The binder covered a patch of an ASCH domain-containing protein from Pseudomonadota where strands meet loops. The strands presented phenylalanine and isoleucine side chains, while the loops added further nonpolar groups, glutamates and exposed backbone.

Target sequence: MLKYHGINHKGHTMKYQALSILKPAVDLILDGKKNIEIRSWLPPEIPMKNVVIVQNQKYLSSDEDIDDGIALAIVDFTEFKIWTKNDYNDSDPSIRLGRTWKEGYFTWKIENIRRLTKPIRCKAMKGIYQLDLNDIELV

Starting minibinder, 66 residues: NHLNISDDDNEDTSGMSPAMRRLLREAKEARRSGWGPAVVELLLRAILVQFPDQAAEYARRYRLRQ

Predicted structure:
Amino acid sequence: MLKYHGINHKGHTMKYQALSILKPAVDLILDGKKNIEIRSWLPPEIPMKNVVIVQNQKYLSSDEDIDDGIALAIVDFTEFKIWTKNDYNDSDPSIRLGRTWKEGYFTWKIENIRRLTKPIRCKAMKGIYQLDLNDIELV
Amino acid sequence: NHLNISDDDNEDTSGMSPAMRRLLREAKEARRSGWGPAVVELLLRAILVQFPDQAAEYARRYRLRQ
């Protein structure tokens, strides 16, 4: 009976906002060692809830760039602030990953990290994008 | 001035750093596109905080608040 279905109607495609994060920053975030993202841009609406974090390998410079990605977790971005020189100076050097302070950047506070029980292969894109995922299970 | 294709192109930005110029452009686009008010306010506030020498003029021009 299950093979009669050409399409799994119970597994309706769920749409998610997604954000790509490179290694090793994504590892620090998922391990709870880093609780911010630092970006020079803001999304159209803040805060953002239930954002899928996609690990990818290469820096995406143009809107047409696509990388191989792995969906690893769902998070909330709860607080958006101007990234000040004092914030940088007060930060733990071990999680800076070679970054130096620059004007015109924002911190995106990460909360409510919910790991997927099974990582899902997907495309990784620049910015905030839509990702269609089925049968997500959270740890 | 050779950059008079539009009213926005005629605005004198010669005293702005690249970062201030970017933030101003993004704030104008976000306001025009109807982005969330919290996002627009944060973009505008970043201009006021990081570029205080010009902040009063741009605050009046674009109705920025601190």

Two helices of the binder and their neighbouring loops lay against this patch, which included target Ser40 to Ile46, Phe80 to Trp83 and Glu103 to Phe106. Every structure and effect described here was computed, and none was measured.

## Design 1: positions 22 and 23

Here histidine in place of Arg22 and methionine in place of Leu23 were examined. Predicted binding was greatly diminished relative to the start. In the binder's first helix, Arg22 had hydrogen bonded to the backbone of target Ser40 and Gly104, and Leu23 had rested against target Phe106. Neither replacement kept a lasting contact, and the binder shifted. Histidine probably lacked arginine's reach, although either change could have caused the loss.

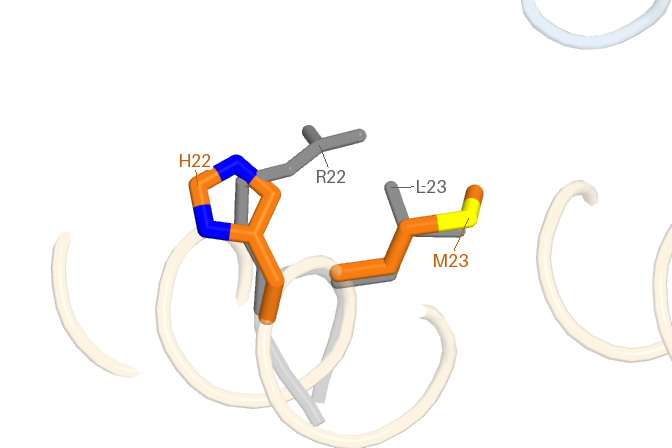
Histidine in place of Arg22 and methionine in place of Leu23, with the old binder overlaid on the new pose, old side chains gray and new ones orange; target residues, otherwise blue, are too distant to appear. Dashes in these pictures mark polar contacts in a single prediction; the description keeps to bonds found in a majority of the models.

## Design 2: positions 38 and 51

With threonine in place of Ala38 and asparagine in place of Phe51, the binder's predicted hold loosened sharply. Ala38, in the second helix, had touched target Ile46, and the loop residue Phe51 had lain against target Glu103. These contacts vanished and the binder sat differently, suggesting that a polar side chain was a poor substitute at one or both sites.

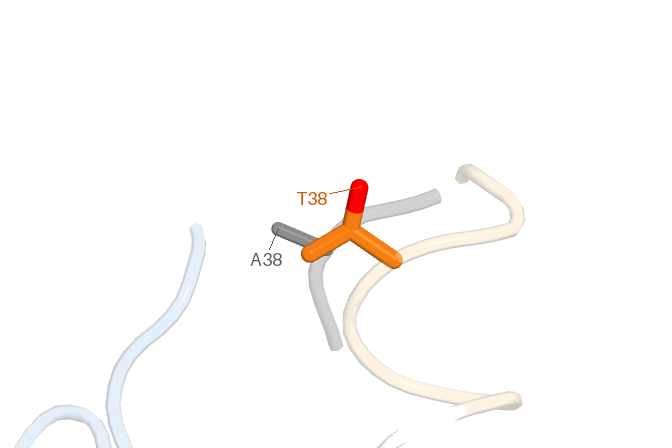
Threonine in place of Ala38, with the old binder overlaid on the new pose and no target residue near enough to draw.

## Design 3: positions 36 and 51

Once arginine stood in place of Gly36 and tyrosine in place of Phe51, the binder was predicted to bind about as before. Its pose, however, was different. Gly36 had formed a backbone-to-backbone hydrogen bond with target Pro44, whereas Arg36 met target Glu103 through a salt bridge, a backbone hydrogen bond and packing. Tyr51 found no stable partner. The new contacts may have offset those lost, and the start remained the best design so far.

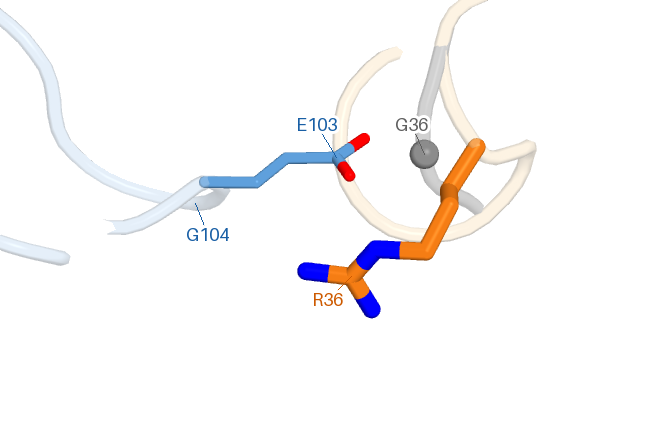
Arginine in place of Gly36 beside target Glu103 and Gly104, with the old binder overlaid on the new pose.

## Design 4: positions 43, 49 and 50

Here glycine in place of Leu43, alanine in place of Val49 and phenylalanine in place of Gln50 were examined. Predicted binding fell steeply, and the binder could not be placed reliably. Leu43 had covered target Leu42 and Phe106, Val49 had met target Ile82, and Gln50 had hydrogen bonded to the backbone of target Gly104. Lost nonpolar surface, a missing amide and glycine's tendency to destabilise helices may all have contributed.

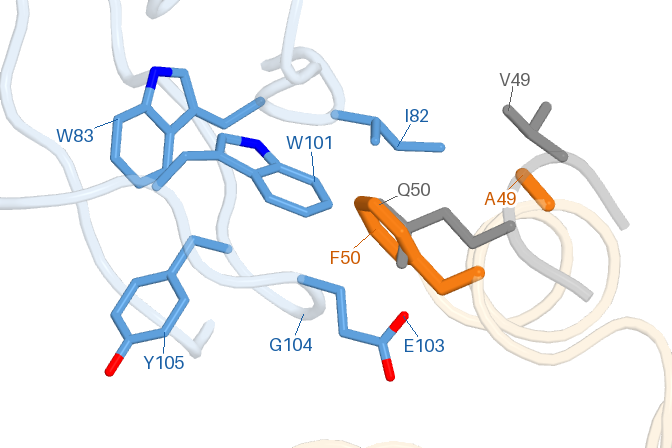
Phenylalanine in place of Gln50 and alanine in place of Val49, near target Ile82, Trp83, Glu103 and Gly104.

## Design 5: positions 35 and 39

With isoleucine in place of Trp35 and alanine in place of Val39, the modelled hold loosened greatly. Trp35 had lain against target Pro43 and Pro44, and Val39 against target Leu42, Glu45 and Ile46. No dependable pose emerged. Aromatic rings pack well against proline, and the smaller replacements probably left this target loop poorly covered.

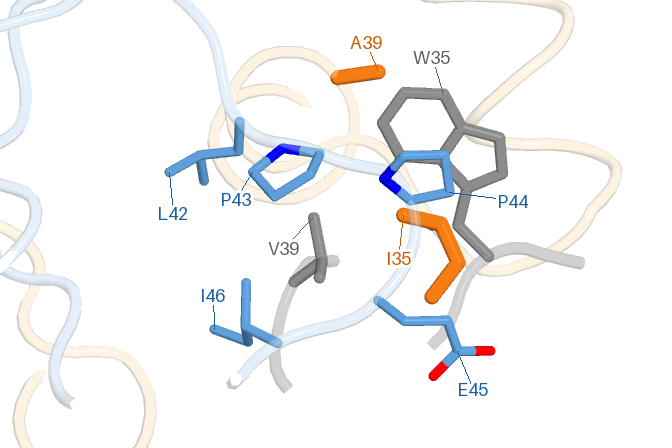
Alanine in place of Val39 and isoleucine in place of Trp35, overlaid on the earlier pose beside target Leu42 to Ile46.

## Design 6: positions 22 and 46

Once asparagine stood in place of Arg22 and phenylalanine in place of Ala46, the binder was predicted to bind far more loosely. Its position became uncertain. Ala46 had fitted against target Ile82 and Phe106, where a large ring may have lacked room. Asparagine was also probably too short to reproduce arginine's bonds to the target backbone.

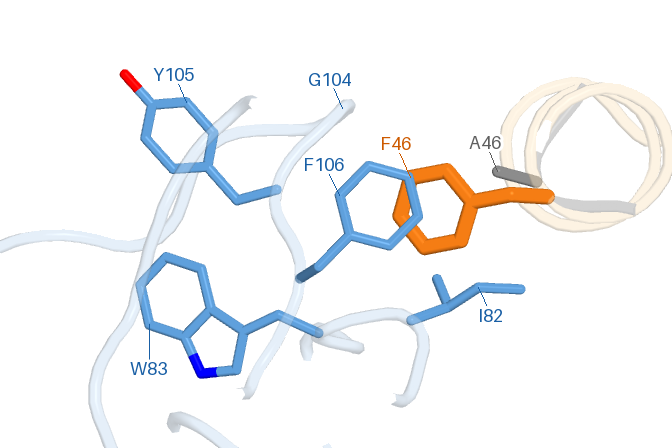
Phenylalanine in place of Ala46, overlaid on the earlier pose near target Ile82, Trp83 and Phe106.

## Design 7: positions 19 and 42

Here arginine in place of Ala19 and isoleucine in place of the binder's Leu42 were examined. Computed binding was much diminished. Arg19 formed a salt bridge with target Glu103, which alanine had simply touched. Ile42 retained leucine's contacts with target Leu42, Phe80 and Phe106 but lost target Ile82. Meanwhile binder Arg22 lost its hydrogen bonds and binder Leu23 left target Phe106. The salt bridge apparently could not repay these losses.

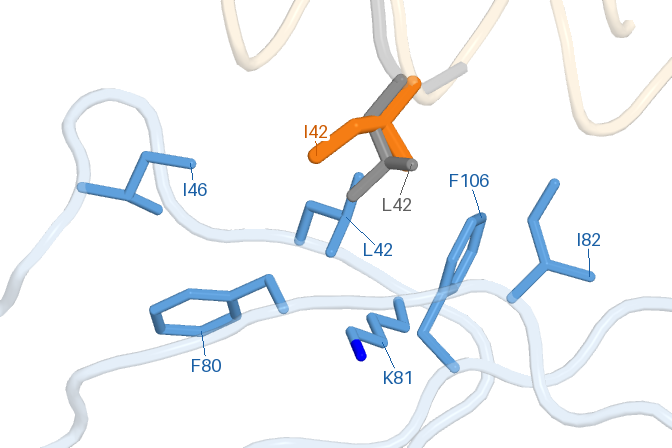
Isoleucine in place of binder Leu42, among target Leu42, Phe80, Ile82 and Phe106.

## Design 8: positions 26, 43 and 45

With arginine in place of Glu26, valine in place of Leu43 and lysine in place of Arg45, the predicted hold tightened. Lys45 settled against target Ile82, which arginine had only grazed. Position 26 stayed marginal, brushing target Trp41 and Leu42 instead of Ser40, while Val43 gave up most of leucine's packing. Elsewhere binder Arg22 gained packing against target Ser40, but binder Ala19 and Val49 lost their contacts. This mixed exchange did not clearly explain the gain. All three changes were carried forward in the best design so far.

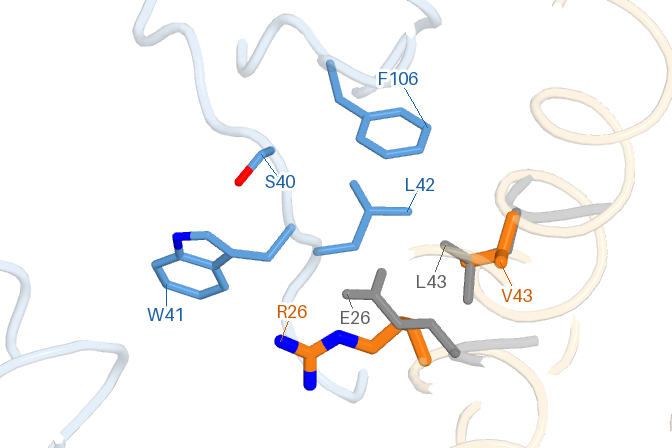
Valine in place of Leu43 and arginine in place of Glu26, near target Ser40, Trp41, Leu42 and Phe106.

## Design 9: positions 23 and 26

Once serine stood in place of Leu23 and phenylalanine in place of Arg26, the binder was expected to bind far more loosely than design 8. No trustworthy pose was found. Arg26 had scarcely reached the target, whereas Leu23 had contacted target Phe106. Small, polar serine was therefore a plausible cause, though the new ring could also have interfered.

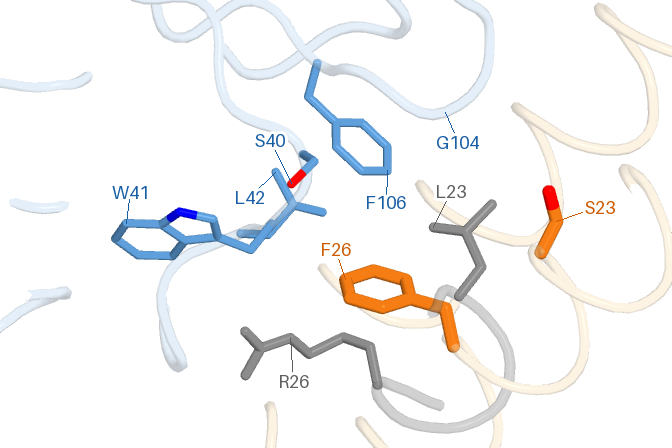
Phenylalanine in place of Arg26 and serine in place of Leu23, near target Ser40, Trp41, Leu42 and Phe106.

## Design 10: histidines at 23 and 26

Here histidine in place of both Leu23 and Arg26 was examined. Predicted binding was greatly diminished, and the pose was unresolved. Histidine is bulkier than serine but still polar, and it may have replaced leucine poorly beside target Phe106. Its effect could not be separated from that at binder position 26.

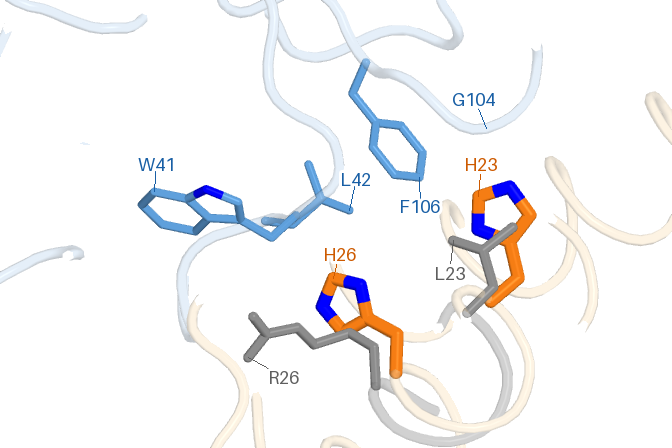
Histidine in place of Leu23 and Arg26, near target Trp41, Leu42, Gly104 and Phe106.

## Design 11: positions 20, 36 and 45

With alanine in place of Met20, serine in place of Gly36 and glutamate in place of Lys45, the computed hold loosened sharply. The changed sites offered little explanation. Position 20 had no lasting contact before or after, Ser36 kept the backbone bond to target Pro44 and added contact with target Glu45, and binder Glu45 still met target Ile82. Despite some packing gained elsewhere, binder Arg22 lost its packing against target Ser40 and its bond to target Gly104, which may have mattered more.

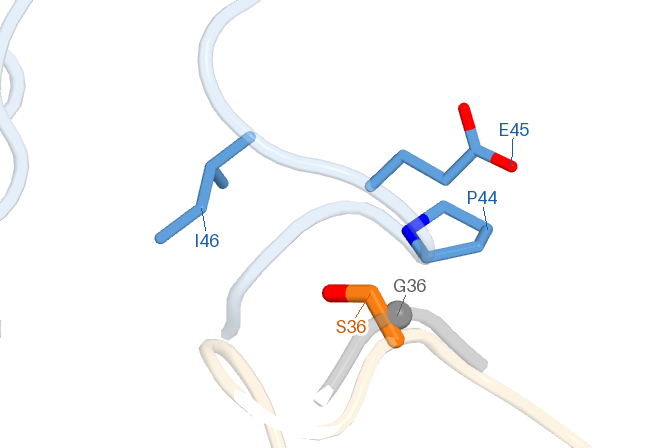
Serine in place of Gly36, beside target Pro44, Glu45 and Ile46.

## Design 12: positions 26 and 45

Once glutamine stood in place of Arg26 and arginine in place of Lys45, the binder was predicted to bind more tightly. Where Arg26 had skimmed the surface, Gln26 hydrogen bonded to the backbone of target Ser40 and Leu42 and lay against target Trp41. An amide both donates and accepts hydrogen bonds, which probably suited this exposed backbone. The restored Arg45 kept contact with target Ile82 and may also have helped, while binder Arg22 gained a bond to target Ser40. This became the best design so far.

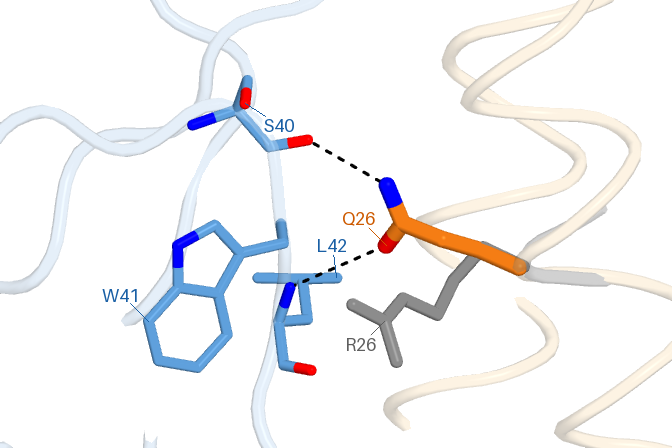
Glutamine in place of Arg26, beside target Ser40, Trp41 and Leu42.

## Design 13: positions 42 and 46

Here valine in place of binder Leu42 and isoleucine in place of Ala46 were examined. Predicted binding fell far below that of design 12, with no reliable pose. Leucine had spanned target Leu42, Phe80, Ile82 and Phe106, with alanine close against the last two. Valine may have been too short and isoleucine too bulky, and both favor helices less than the residues they replaced.

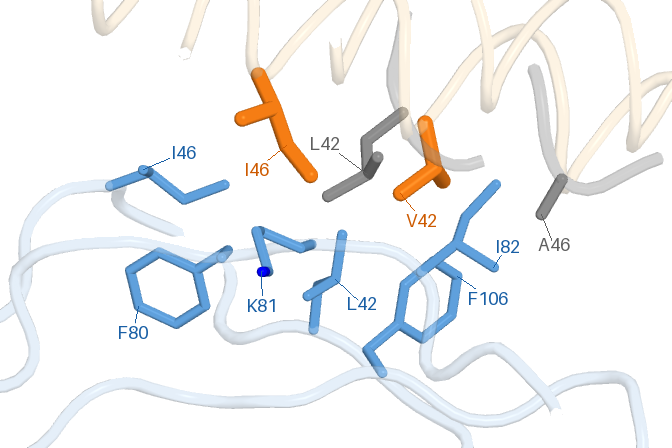
Valine in place of binder Leu42 and isoleucine in place of Ala46, near target Leu42, Phe80, Ile82 and Phe106.

## Design 14: positions 23 and 45

With valine in place of Leu23 and phenylalanine in place of Arg45, the modelled hold loosened greatly. The binder's placement was left in doubt. Valine, though nonpolar, may not have reached target Phe106 as leucine had, and a rigid ring may have fitted target Ile82 less well than arginine's flexible chain.

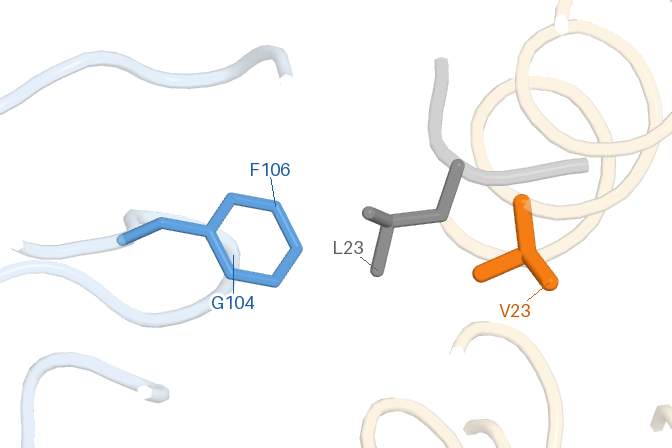
Valine in place of Leu23, overlaid on the earlier pose near target Gly104 and Phe106.

## Design 15: positions 45 and 46

Once tyrosine stood in place of Arg45 and isoleucine in place of Ala46, the binder was expected to bind far more loosely. Both original residues had rested against target Ile82, and the variant gave no convincing pose. As in designs 6 and 13, crowding at binder position 46 was plausible, but that position was never changed alone.

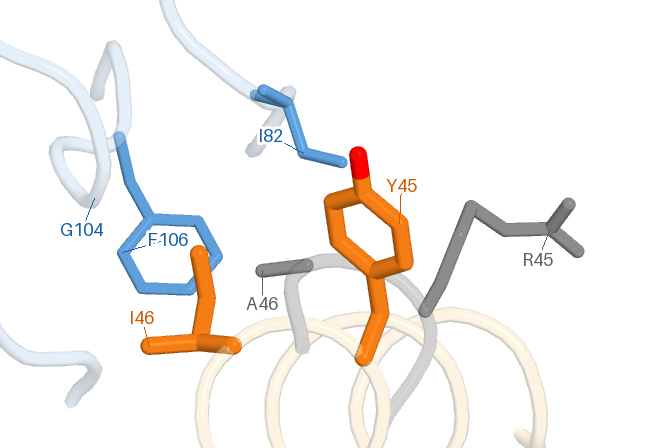
Isoleucine in place of Ala46 and tyrosine in place of Arg45, near target Ile82, Gly104 and Phe106.

## Design 16: positions 33 and 43

Here asparagine in place of Ser33 and tyrosine in place of Val43 were examined. Predicted binding was enhanced. Valine had only brushed target Leu42 and Phe106, whereas tyrosine packed against both and hydrogen bonded to the backbone of that leucine. Binder Val49 regained target Ile82, although binder Arg22 lost its bonds to target Ser40 and binder Gln26 left target Trp41. Position 33 had no lasting contact either way, so tyrosine's ring and hydroxyl were the likelier, though unproven, source of the gain. Both changes were kept.

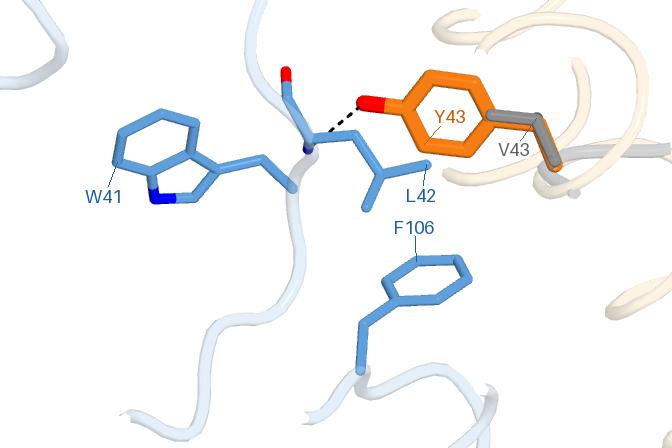
Tyrosine in place of Val43, beside target Trp41, Leu42 and Phe106.

## What the predictions favored

Design 16 was the best overall, with a confidently modelled interface and far better predicted binding than the start. It differed from the start by Gln26, Asn33 and Tyr43.

Final sequence: NHLNISDDDNEDTSGMSPAMRRLLRQAKEARRNGWGPAVVELYLRAILVQFPDQAAEYARRYRLRQ

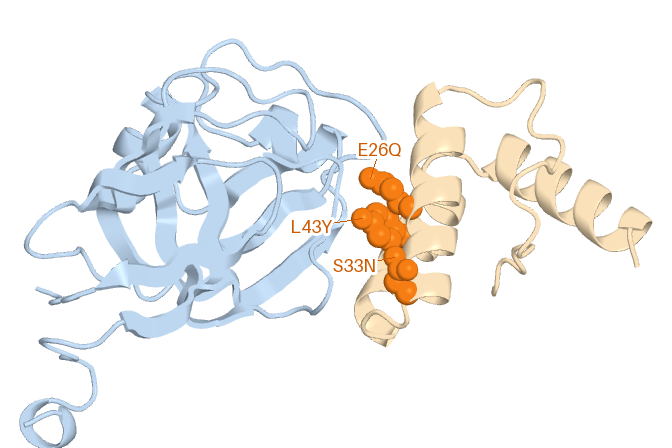
The whole final complex, with the target pale blue, the binder pale orange and side chains that differ from the start as orange spheres.

The predictions favored a closely fitted nonpolar helix face over target Leu42, Phe80, Ile82 and Phe106. On the binder, this meant leucine at 42, a small alanine at 46, valine at 49 and a tyrosine at 43 that could both pack and hydrogen bond, flanked by Leu23 and a long, flexible arginine or lysine at 45. Along target Pro43 to Ile46, the favored binder offered aromatic Trp35, the backbone of Gly36 and compact, nonpolar Ala38 and Val39.

Around this core, the predictions favored polar side chains long enough to reach target backbone: binder Arg22 to target Gly104, binder Gln26 to target Ser40, and binder Gln50 to target Trp83 and Gly104. They disfavored designs that replaced binder Leu23 or Leu42, shortened Arg22, shrank Trp35 and Val39, or enlarged Ala46, and neither design that added a salt bridge to target Glu103 improved. Because changes always came in groups, these preferences were better supported for the combinations than for any single residue.